Interviewer: The target is a flagellar FlbD family protein from Ruminococcus: YTTEKEKCQMEITLTDMDGIRFQVATALIKEFHARGDHTEVRLFDGSRFGVREAPAEILNKISEVSNETA

The starting antibody Fv, numbered sequentially along each chain, is: VH: DVKLVESGGGLVKLGGSLKLSCAASGFTFSDYDMSWVRQTPEKRLELVAVIKKDGSEKYYPDTVKGRFTISRDNAQNTLYLQMSSLKSEDTALYYCARGGRTYPGGFYYWGQGTTLTVSS VL: DVVMTQTPLSLPVSLGDQASISCRSSQSVVDSEGDTNLHWYLQKPGQSPKLLIYKVVIRLSGVPDRFSGSGSGTDFTLKISRVEAEDLGVYFCSQYTNNLTTFGGGTKLEIK

Folding the sequences together gives this model.
Amino acid sequence: YTTEKEKCQMEITLTDMDGIRFQVATALIKEFHARGDHTEVRLFDGSRFGVREAPAEILNKISEVSNETA
Amino acid sequence: DVKLVESGGGLVKLGGSLKLSCAASGFTFSDYDMSWVRQTPEKRLELVAVIKKDGSEKYYPDTVKGRFTISRDNAQNTLYLQMSSLKSEDTALYYCARGGRTYPGGFYYWGQGTTLTVSS
Amino acid sequence: DVVMTQTPLSLPVSLGDQASISCRSSQSVVDSEGDTNLHWYLQKPGQSPKLLIYKVVIRLSGVPDRFSGSGSGTDFTLKISRVEAEDLGVYFCSQYTNNLTTFGGGTKLEIK
Repeated sequence: YTTEKEKCQMEITLTDMDGIRFQVATALIKEFHARGDHTEVRLFDGSRFGVREAPAEILNKISEVSNETA
Repeated sequence: DVKLVESGGGLVKLGGSLKLSCAASGFTFSDYDMSWVRQTPEKRLELVAVIKKDGSEKYYPDTVKGRFTISRDNAQNTLYLQMSSLKSEDTALYYCARGGRTYPGGFYYWGQGTTLTVSS
Repeated sequence: DVVMTQTPLSLPVSLGDQASISCRSSQSVVDSEGDTNLHWYLQKPGQSPKLLIYKVVIRLSGVPDRFSGSGSGTDFTLKISRVEAEDLGVYFCSQYTNNLTTFGGGTKLEIK
């Protein structure tokens, strides 16, 4: 039994440094931490990108999608 | 709203020259790298020039190096492409595209393009 | 130059089908910072290309979740789980190294 709805809902919406919103699967996120005026997000494949959300907001977003699936 | 409007395309003879312009609005032009990307009649996409946001560095693929020059006027919010020694393979739709700060070498905003036709 | 090869060149589908588009690079597209700047676009007839996915896996807002990107090194895939009419058009991949972008040759997604 596969929970495909749970897979689709395990994404969060973040905002890049140009103000453009995007989605990323929470399972791909390795770590994130503040870097001056932005947060650097690092994926398990080594890719990195800056987002406007503070680390606490990213944690809240991850928690929110986990609660929706629980 | 970000808007990019290309102009200056037309019909040019082999070996001729033409200058394209791209008028930019809706963003702080001097904050962004800018590019020209062309689409051939066969629908292939090719980047032909990149210029850094302050105009300090310019990059070209070997297919156009020495024949094309990208430039920008940050006071006028305008990007240019000077083309010379034109060849039949330069026939294409030329797009102005804005570089993203988050996705290097990728383009979220494109103009509608201006057509260059090179004839014998 | 890094050559990007897309397959298939044409992909006929029925609505609701799964579609899979391959993009292969002639050399690694991982840059010196460890980032994989592999991007996907859709171009509909009469329109400019539209960025869908960047850095292999990051889907822009407004792009349906039926689109997903995957891959590493030199081999990358764009999947559409249930094709809709709005998904038809030509898909391009691109990579960025040495301050230059190169594009794949395109894959036309069309109705059988």

Designer: None of these binders has been made or assayed; all structures and binding effects are predictions.

Interviewer: What happens with heavy p.Arg101Tyr, in CDR-H3?

Designer: This candidate is predicted to bind more weakly than the starting design, which remains the baseline. Heavy Arg101 forms a salt bridge and a backbone hydrogen bond with target Asp18, and also bonds to the backbone of target Met17. The tyrosine cannot be placed reliably. Losing the charge pairing probably outweighs any relief from repulsion by nearby target Arg52.

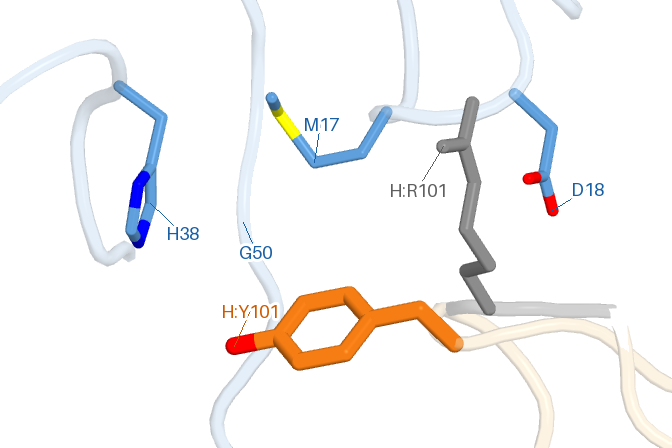
Heavy p.Arg101Tyr is shown near target Met17 and Asp18, with the old side chain gray, the new one orange and target residues blue. In every panel, a dashed line is a polar contact in that particular model; the text goes by what most predictions agree on, which may be fewer bonds.

Interviewer: What about light p.Ile58Trp together with light p.Arg59Gln, in CDR-L2?

Designer: The pair is predicted to bind far more weakly and is dropped. Light Ile58 rests against target Phe22, Val24 and Phe49, while light Arg59 makes a salt bridge to target Glu11 and pairs backbones with target Gln23. Neither replacement has a trustworthy modelled position. Tryptophan may crowd the hydrophobic patch, and glutamine lacks the charge, but the blame cannot be divided between them.

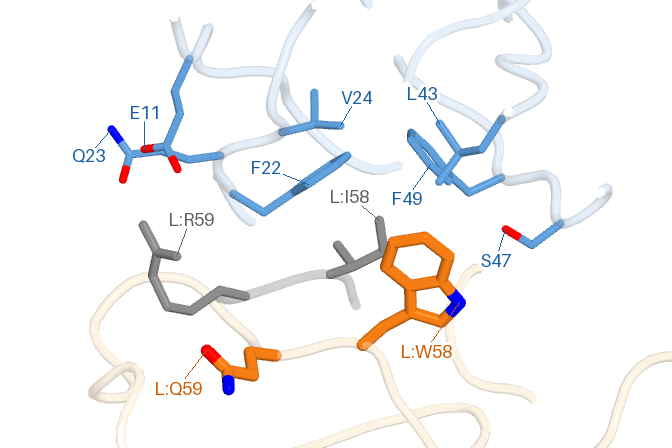
Light p.Ile58Trp and p.Arg59Gln appear with target Glu11, Phe22, Gln23, Val24 and Phe49.

Interviewer: How does heavy p.Tyr108Arg fare, in CDR-H3?

Designer: It is predicted to bind much more weakly, so tyrosine stays. The ring of heavy Tyr108 lies against target Ile20, whereas the arginine's placement is uncertain. A flexible, charged side chain is plausibly a poor substitute for an aromatic face on that nonpolar spot.

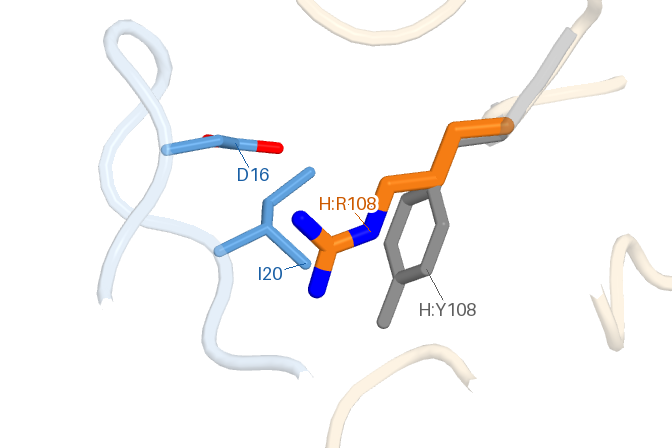
Heavy p.Tyr108Arg is laid onto the earlier design's pose beside target Asp16 and Ile20.

Interviewer: And heavy p.Thr102Gly, in the same loop?

Designer: That candidate is predicted to bind more tightly and becomes the baseline. The threonine leans on target Asp16, while the glycine only grazes target Phe49, so contacts alone don't explain the gain. With no side chain and more backbone freedom, glycine may let the loop settle more comfortably.

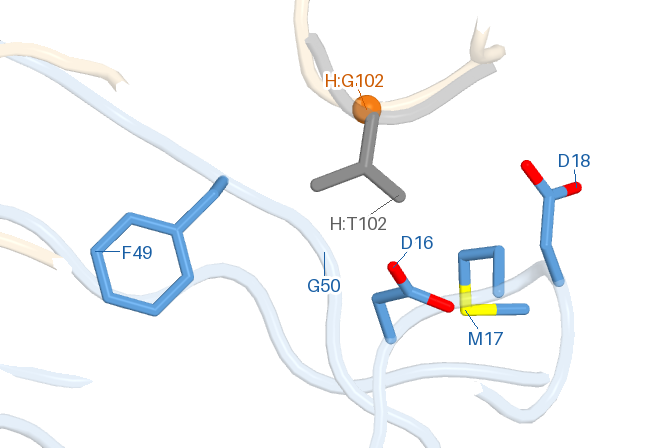
Heavy p.Thr102Gly is shown with target Asp16, Met17, Asp18 and Phe49.

Interviewer: What does light p.Thr101Ser do, in CDR-L3?

Designer: Predicted binding is about the same, and the swap is not kept. Neither residue holds a lasting contact with the target. Elsewhere, framework residue light Tyr54 loses its packing against target Phe22, at no evident cost.

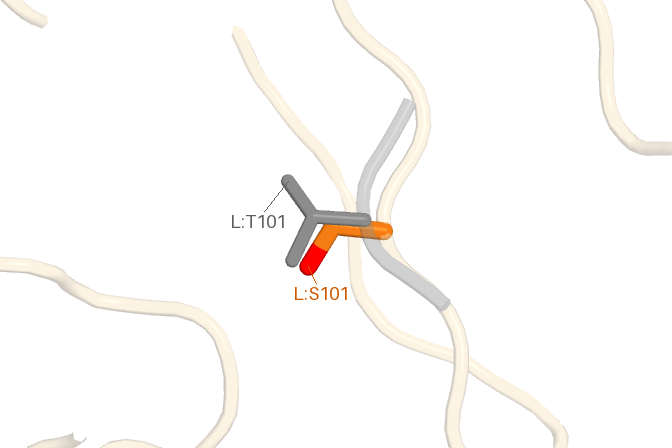
Light p.Thr101Ser is shown with no target residue close enough to draw.

Interviewer: How about light p.Asp35Asn, in CDR-L1?

Designer: With asparagine, the design is predicted to bind more tightly, and the swap carries forward. In the baseline, light Asp35 has a salt bridge to target Arg48 and a hydrogen bond to its backbone. Asparagine keeps only the hydrogen bond. A neutral amide costs less to strip of water than a carboxylate, which may more than repay the lost salt bridge.

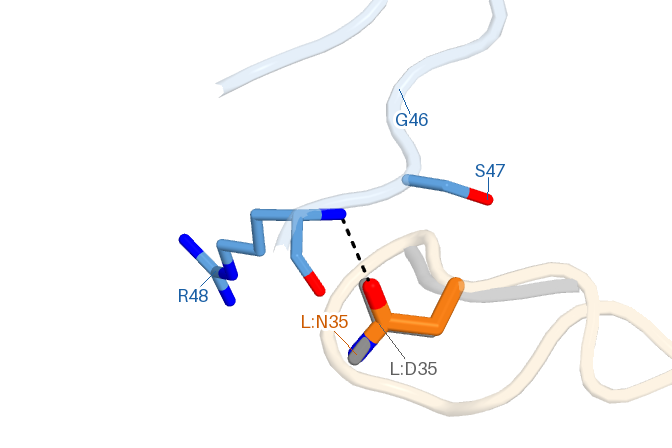
Light p.Asp35Asn appears beside target Gly46, Ser47 and Arg48.

Interviewer: What comes of heavy p.Phe107Tyr, in CDR-H3?

Designer: It is predicted to bind about as tightly as the baseline, which keeps phenylalanine. Neither ring steadily engages the target, so the added hydroxyl finds no partner there. Heavy Arg101 comes close to the like charge of target Arg52, without a noticeable penalty.

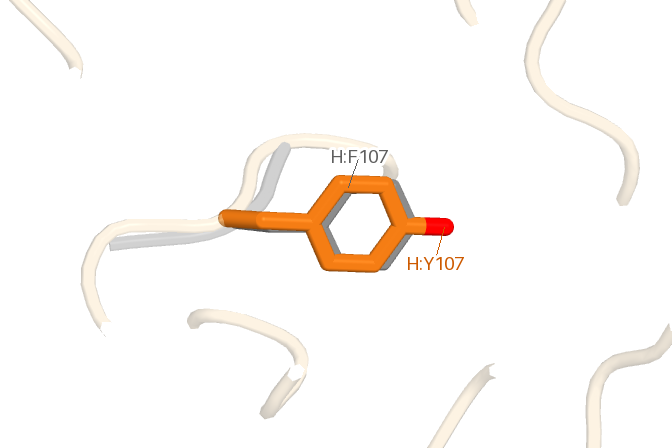
Heavy p.Phe107Tyr is shown with no target residue in drawing range.

Interviewer: And heavy p.Met34Ile, in CDR-H1?

Designer: This one is predicted to bind more tightly, making it the new baseline. Neither side chain has a stable target contact, so the effect is presumably indirect. Heavy Arg101 gains packing against target Met17, while heavy Arg98 loses a salt bridge to target Asp18. The stiffer, branched isoleucine may shift how the neighbouring loops sit.

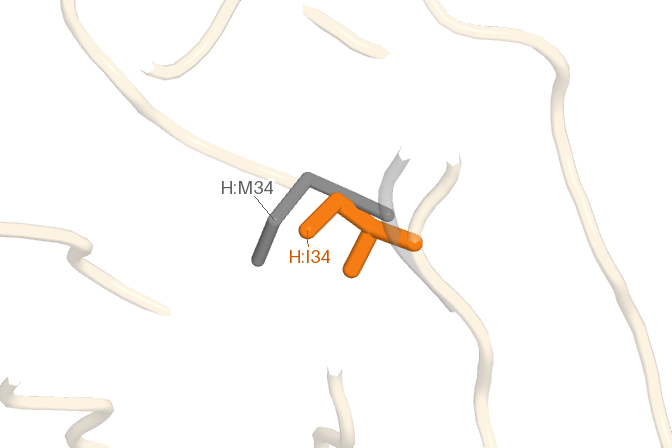
Heavy p.Met34Ile appears without target residues, none being near enough to draw.

Interviewer: What happens when light p.Ile58Leu and light p.Ser61Asp come together in CDR-L2?

Designer: The candidate is predicted to bind more tightly, and both swaps enter the baseline. By this stage light Ile58 touches only target Phe22 and Phe49; leucine also reaches target Val24. Light Asp61 retains serine's backbone pairing and packing with target Arg21 and its hydrogen bond to target Gln23. It trades further bonds to the backbone of target Arg21 and Phe22 for a salt bridge with that arginine. Either the hydrophobic fit or the new charge could be responsible.

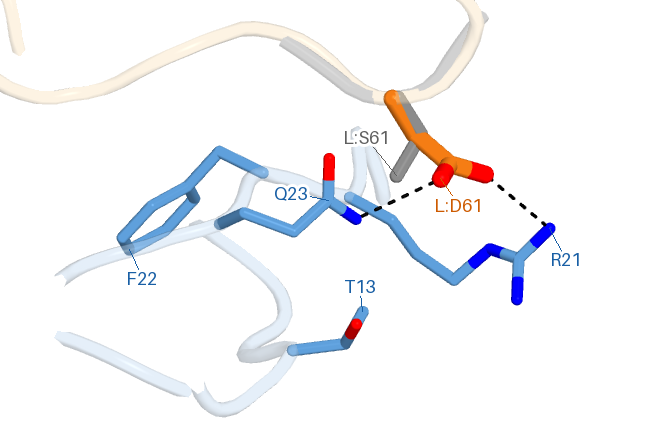
Light p.Ser61Asp is shown with target Thr13, Arg21, Phe22 and Gln23.

Interviewer: What does light p.Asp61Asn do from there?

Designer: Predicted binding is essentially unchanged, so aspartate stays. Asparagine gives up the salt bridge but preserves the backbone pairing and packing with target Arg21, along with the bond to target Gln23. That suggests the charge adds little.

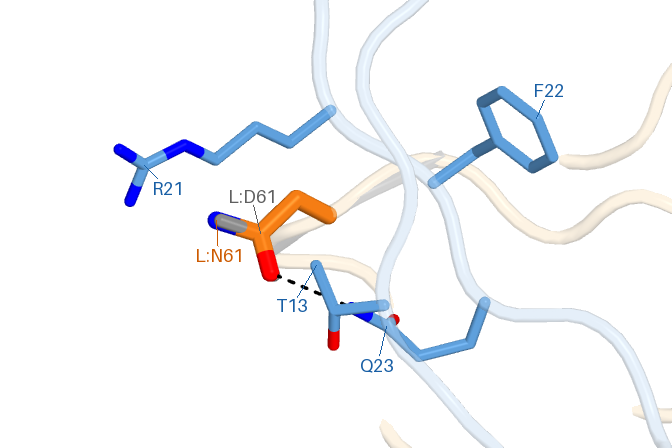
Light p.Asp61Asn appears beside target Arg21, Phe22 and Gln23.

Interviewer: How does light p.Val57Leu fare, also in CDR-L2?

Designer: It is predicted to bind far more weakly, and valine is retained. Both side chains sit against target Leu28, but with leucine, light Thr36 loses its backbone hydrogen bond to target Ser47. The longer side chain may wedge the surfaces apart, although that lost bond may not account for so large a drop.

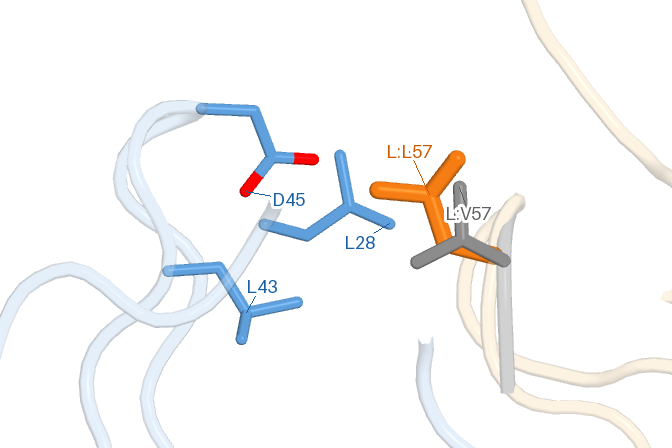
Light p.Val57Leu is shown with target Leu28, Leu43 and Asp45.

Interviewer: What about light p.Asp61Ser, which restores the original residue?

Designer: The candidate is predicted to bind about equally well, and the baseline holds. Serine replaces the salt bridge with a hydrogen bond to the backbone of target Arg21 and keeps the other contacts. Since light Leu58 is still present, this points to leucine as the main source of the earlier pair's gain.

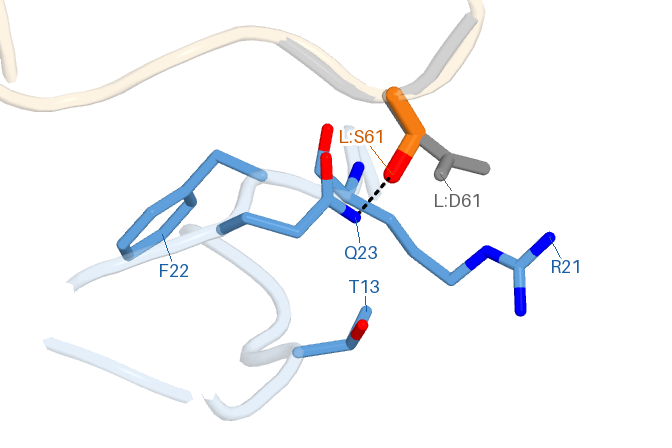
Light p.Asp61Ser is drawn next to target Arg21, Phe22 and Gln23.

Interviewer: And light p.Thr36Leu, in CDR-L1?

Designer: No real change in binding is predicted, so threonine remains. The hydrogen bond to target Ser47 uses the binder's backbone and survives the swap. Leucine adds a contact with target Asp45, but a nonpolar side chain probably earns little against a charged one.

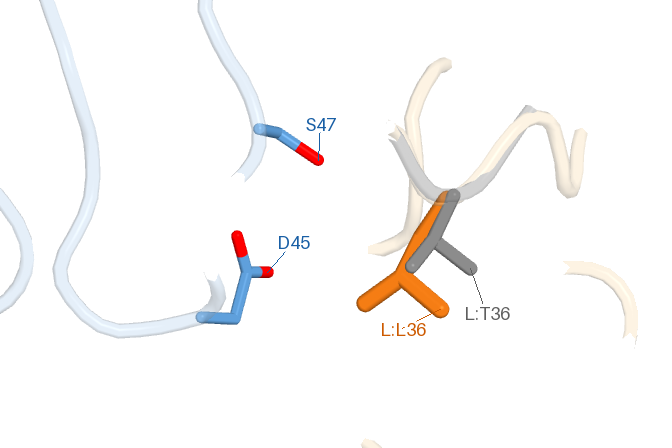
Light p.Thr36Leu appears with target Asp45 and Ser47.

Interviewer: What is the effect of light p.Asp61Gln?

Designer: Predicted binding stays level, and the swap is set aside. Glutamine loses both the salt bridge to target Arg21 and the hydrogen bond to target Gln23. Backbone pairing and packing with target Arg21 persist with every residue tried here, and they appear to be enough.

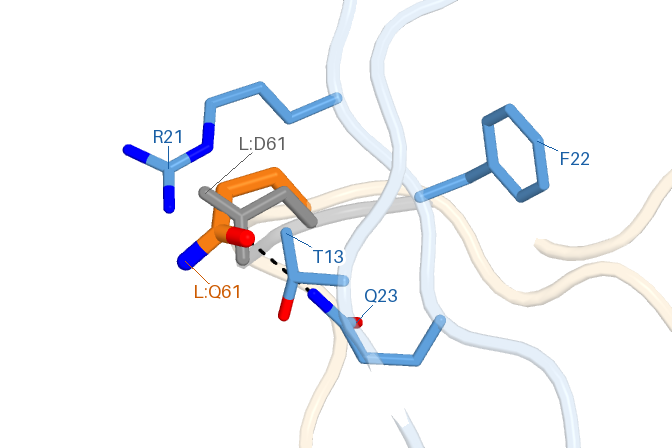
Light p.Asp61Gln is shown near target Arg21, Phe22 and Gln23.

Interviewer: How about heavy p.Arg98Lys, in CDR-H3?

Designer: It is predicted to bind much like the baseline, which keeps arginine. Heavy Arg98 now only brushes target Asp18, and lysine makes no sustained contact. The swap preserves the charge, and there seems to be little interaction to lose.

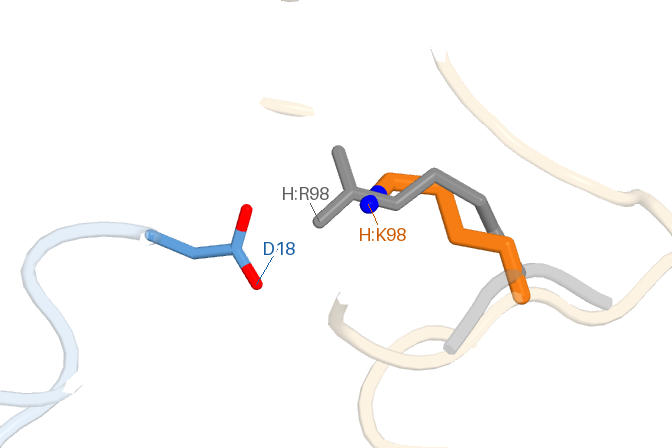
Heavy p.Arg98Lys appears beside target Asp18.

Interviewer: Which design comes out best overall?

Designer: The one carrying heavy p.Met34Ile and p.Thr102Gly with light p.Asp35Asn, p.Ile58Leu and p.Ser61Asp. It is predicted to bind far more tightly than the start, and its interface is modelled with confidence. Its sequence is: VH: DVKLVESGGGLVKLGGSLKLSCAASGFTFSDYDISWVRQTPEKRLELVAVIKKDGSEKYYPDTVKGRFTISRDNAQNTLYLQMSSLKSEDTALYYCARGGRGYPGGFYYWGQGTTLTVSS VL: DVVMTQTPLSLPVSLGDQASISCRSSQSVVDSEGNTNLHWYLQKPGQSPKLLIYKVVLRLDGVPDRFSGSGSGTDFTLKISRVEAEDLGVYFCSQYTNNLTTFGGGTKLEIK

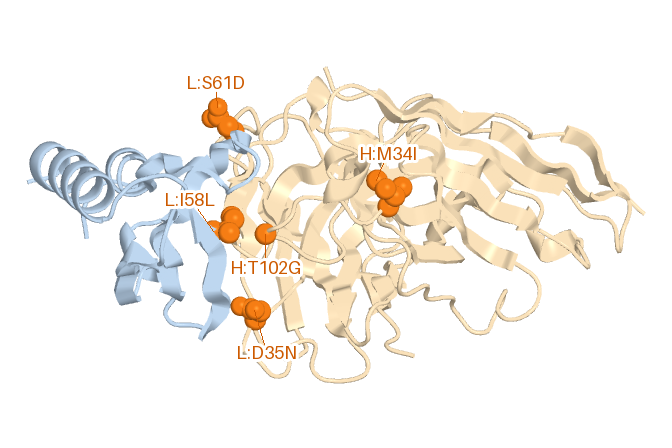
The whole final complex is shown with the target pale blue, the binder pale orange and side chains that differ from the start as orange spheres.

Interviewer: So what does this target want from a binder?

Designer: The predictions favor closely fitted hydrophobic side chains in and around CDR-L2: light Leu58 against target Phe22, Val24 and Phe49, light Tyr54 against target Phe22, and compact light Val57 against target Leu28. From CDR-H3, aromatic heavy Tyr108 covers target Ile20.

Polar contacts complete the modelled interface. Heavy Arg101 and Tyr32 hold target Asp18, and light Arg59 pairs with target Glu11. Light Lys55 and Asn35 bond to the backbone of target Arg48, with the neutral amide preferred over aspartate. Light positions 36, 59 and 61 bond through their own backbones, and 36 and 61 tolerate the other side chains tried. Glycine at heavy 102 and isoleucine at heavy 34 are favored too, probably for how they shape the loops.

The predictions argue against lengthening light Val57 to leucine, replacing heavy Arg101 with tyrosine or heavy Tyr108 with arginine, and combining tryptophan at light 58 with glutamine at light 59. They also caution against valuing every salt bridge alike: the one at light 61 appears dispensable, and light 35 fares better without one.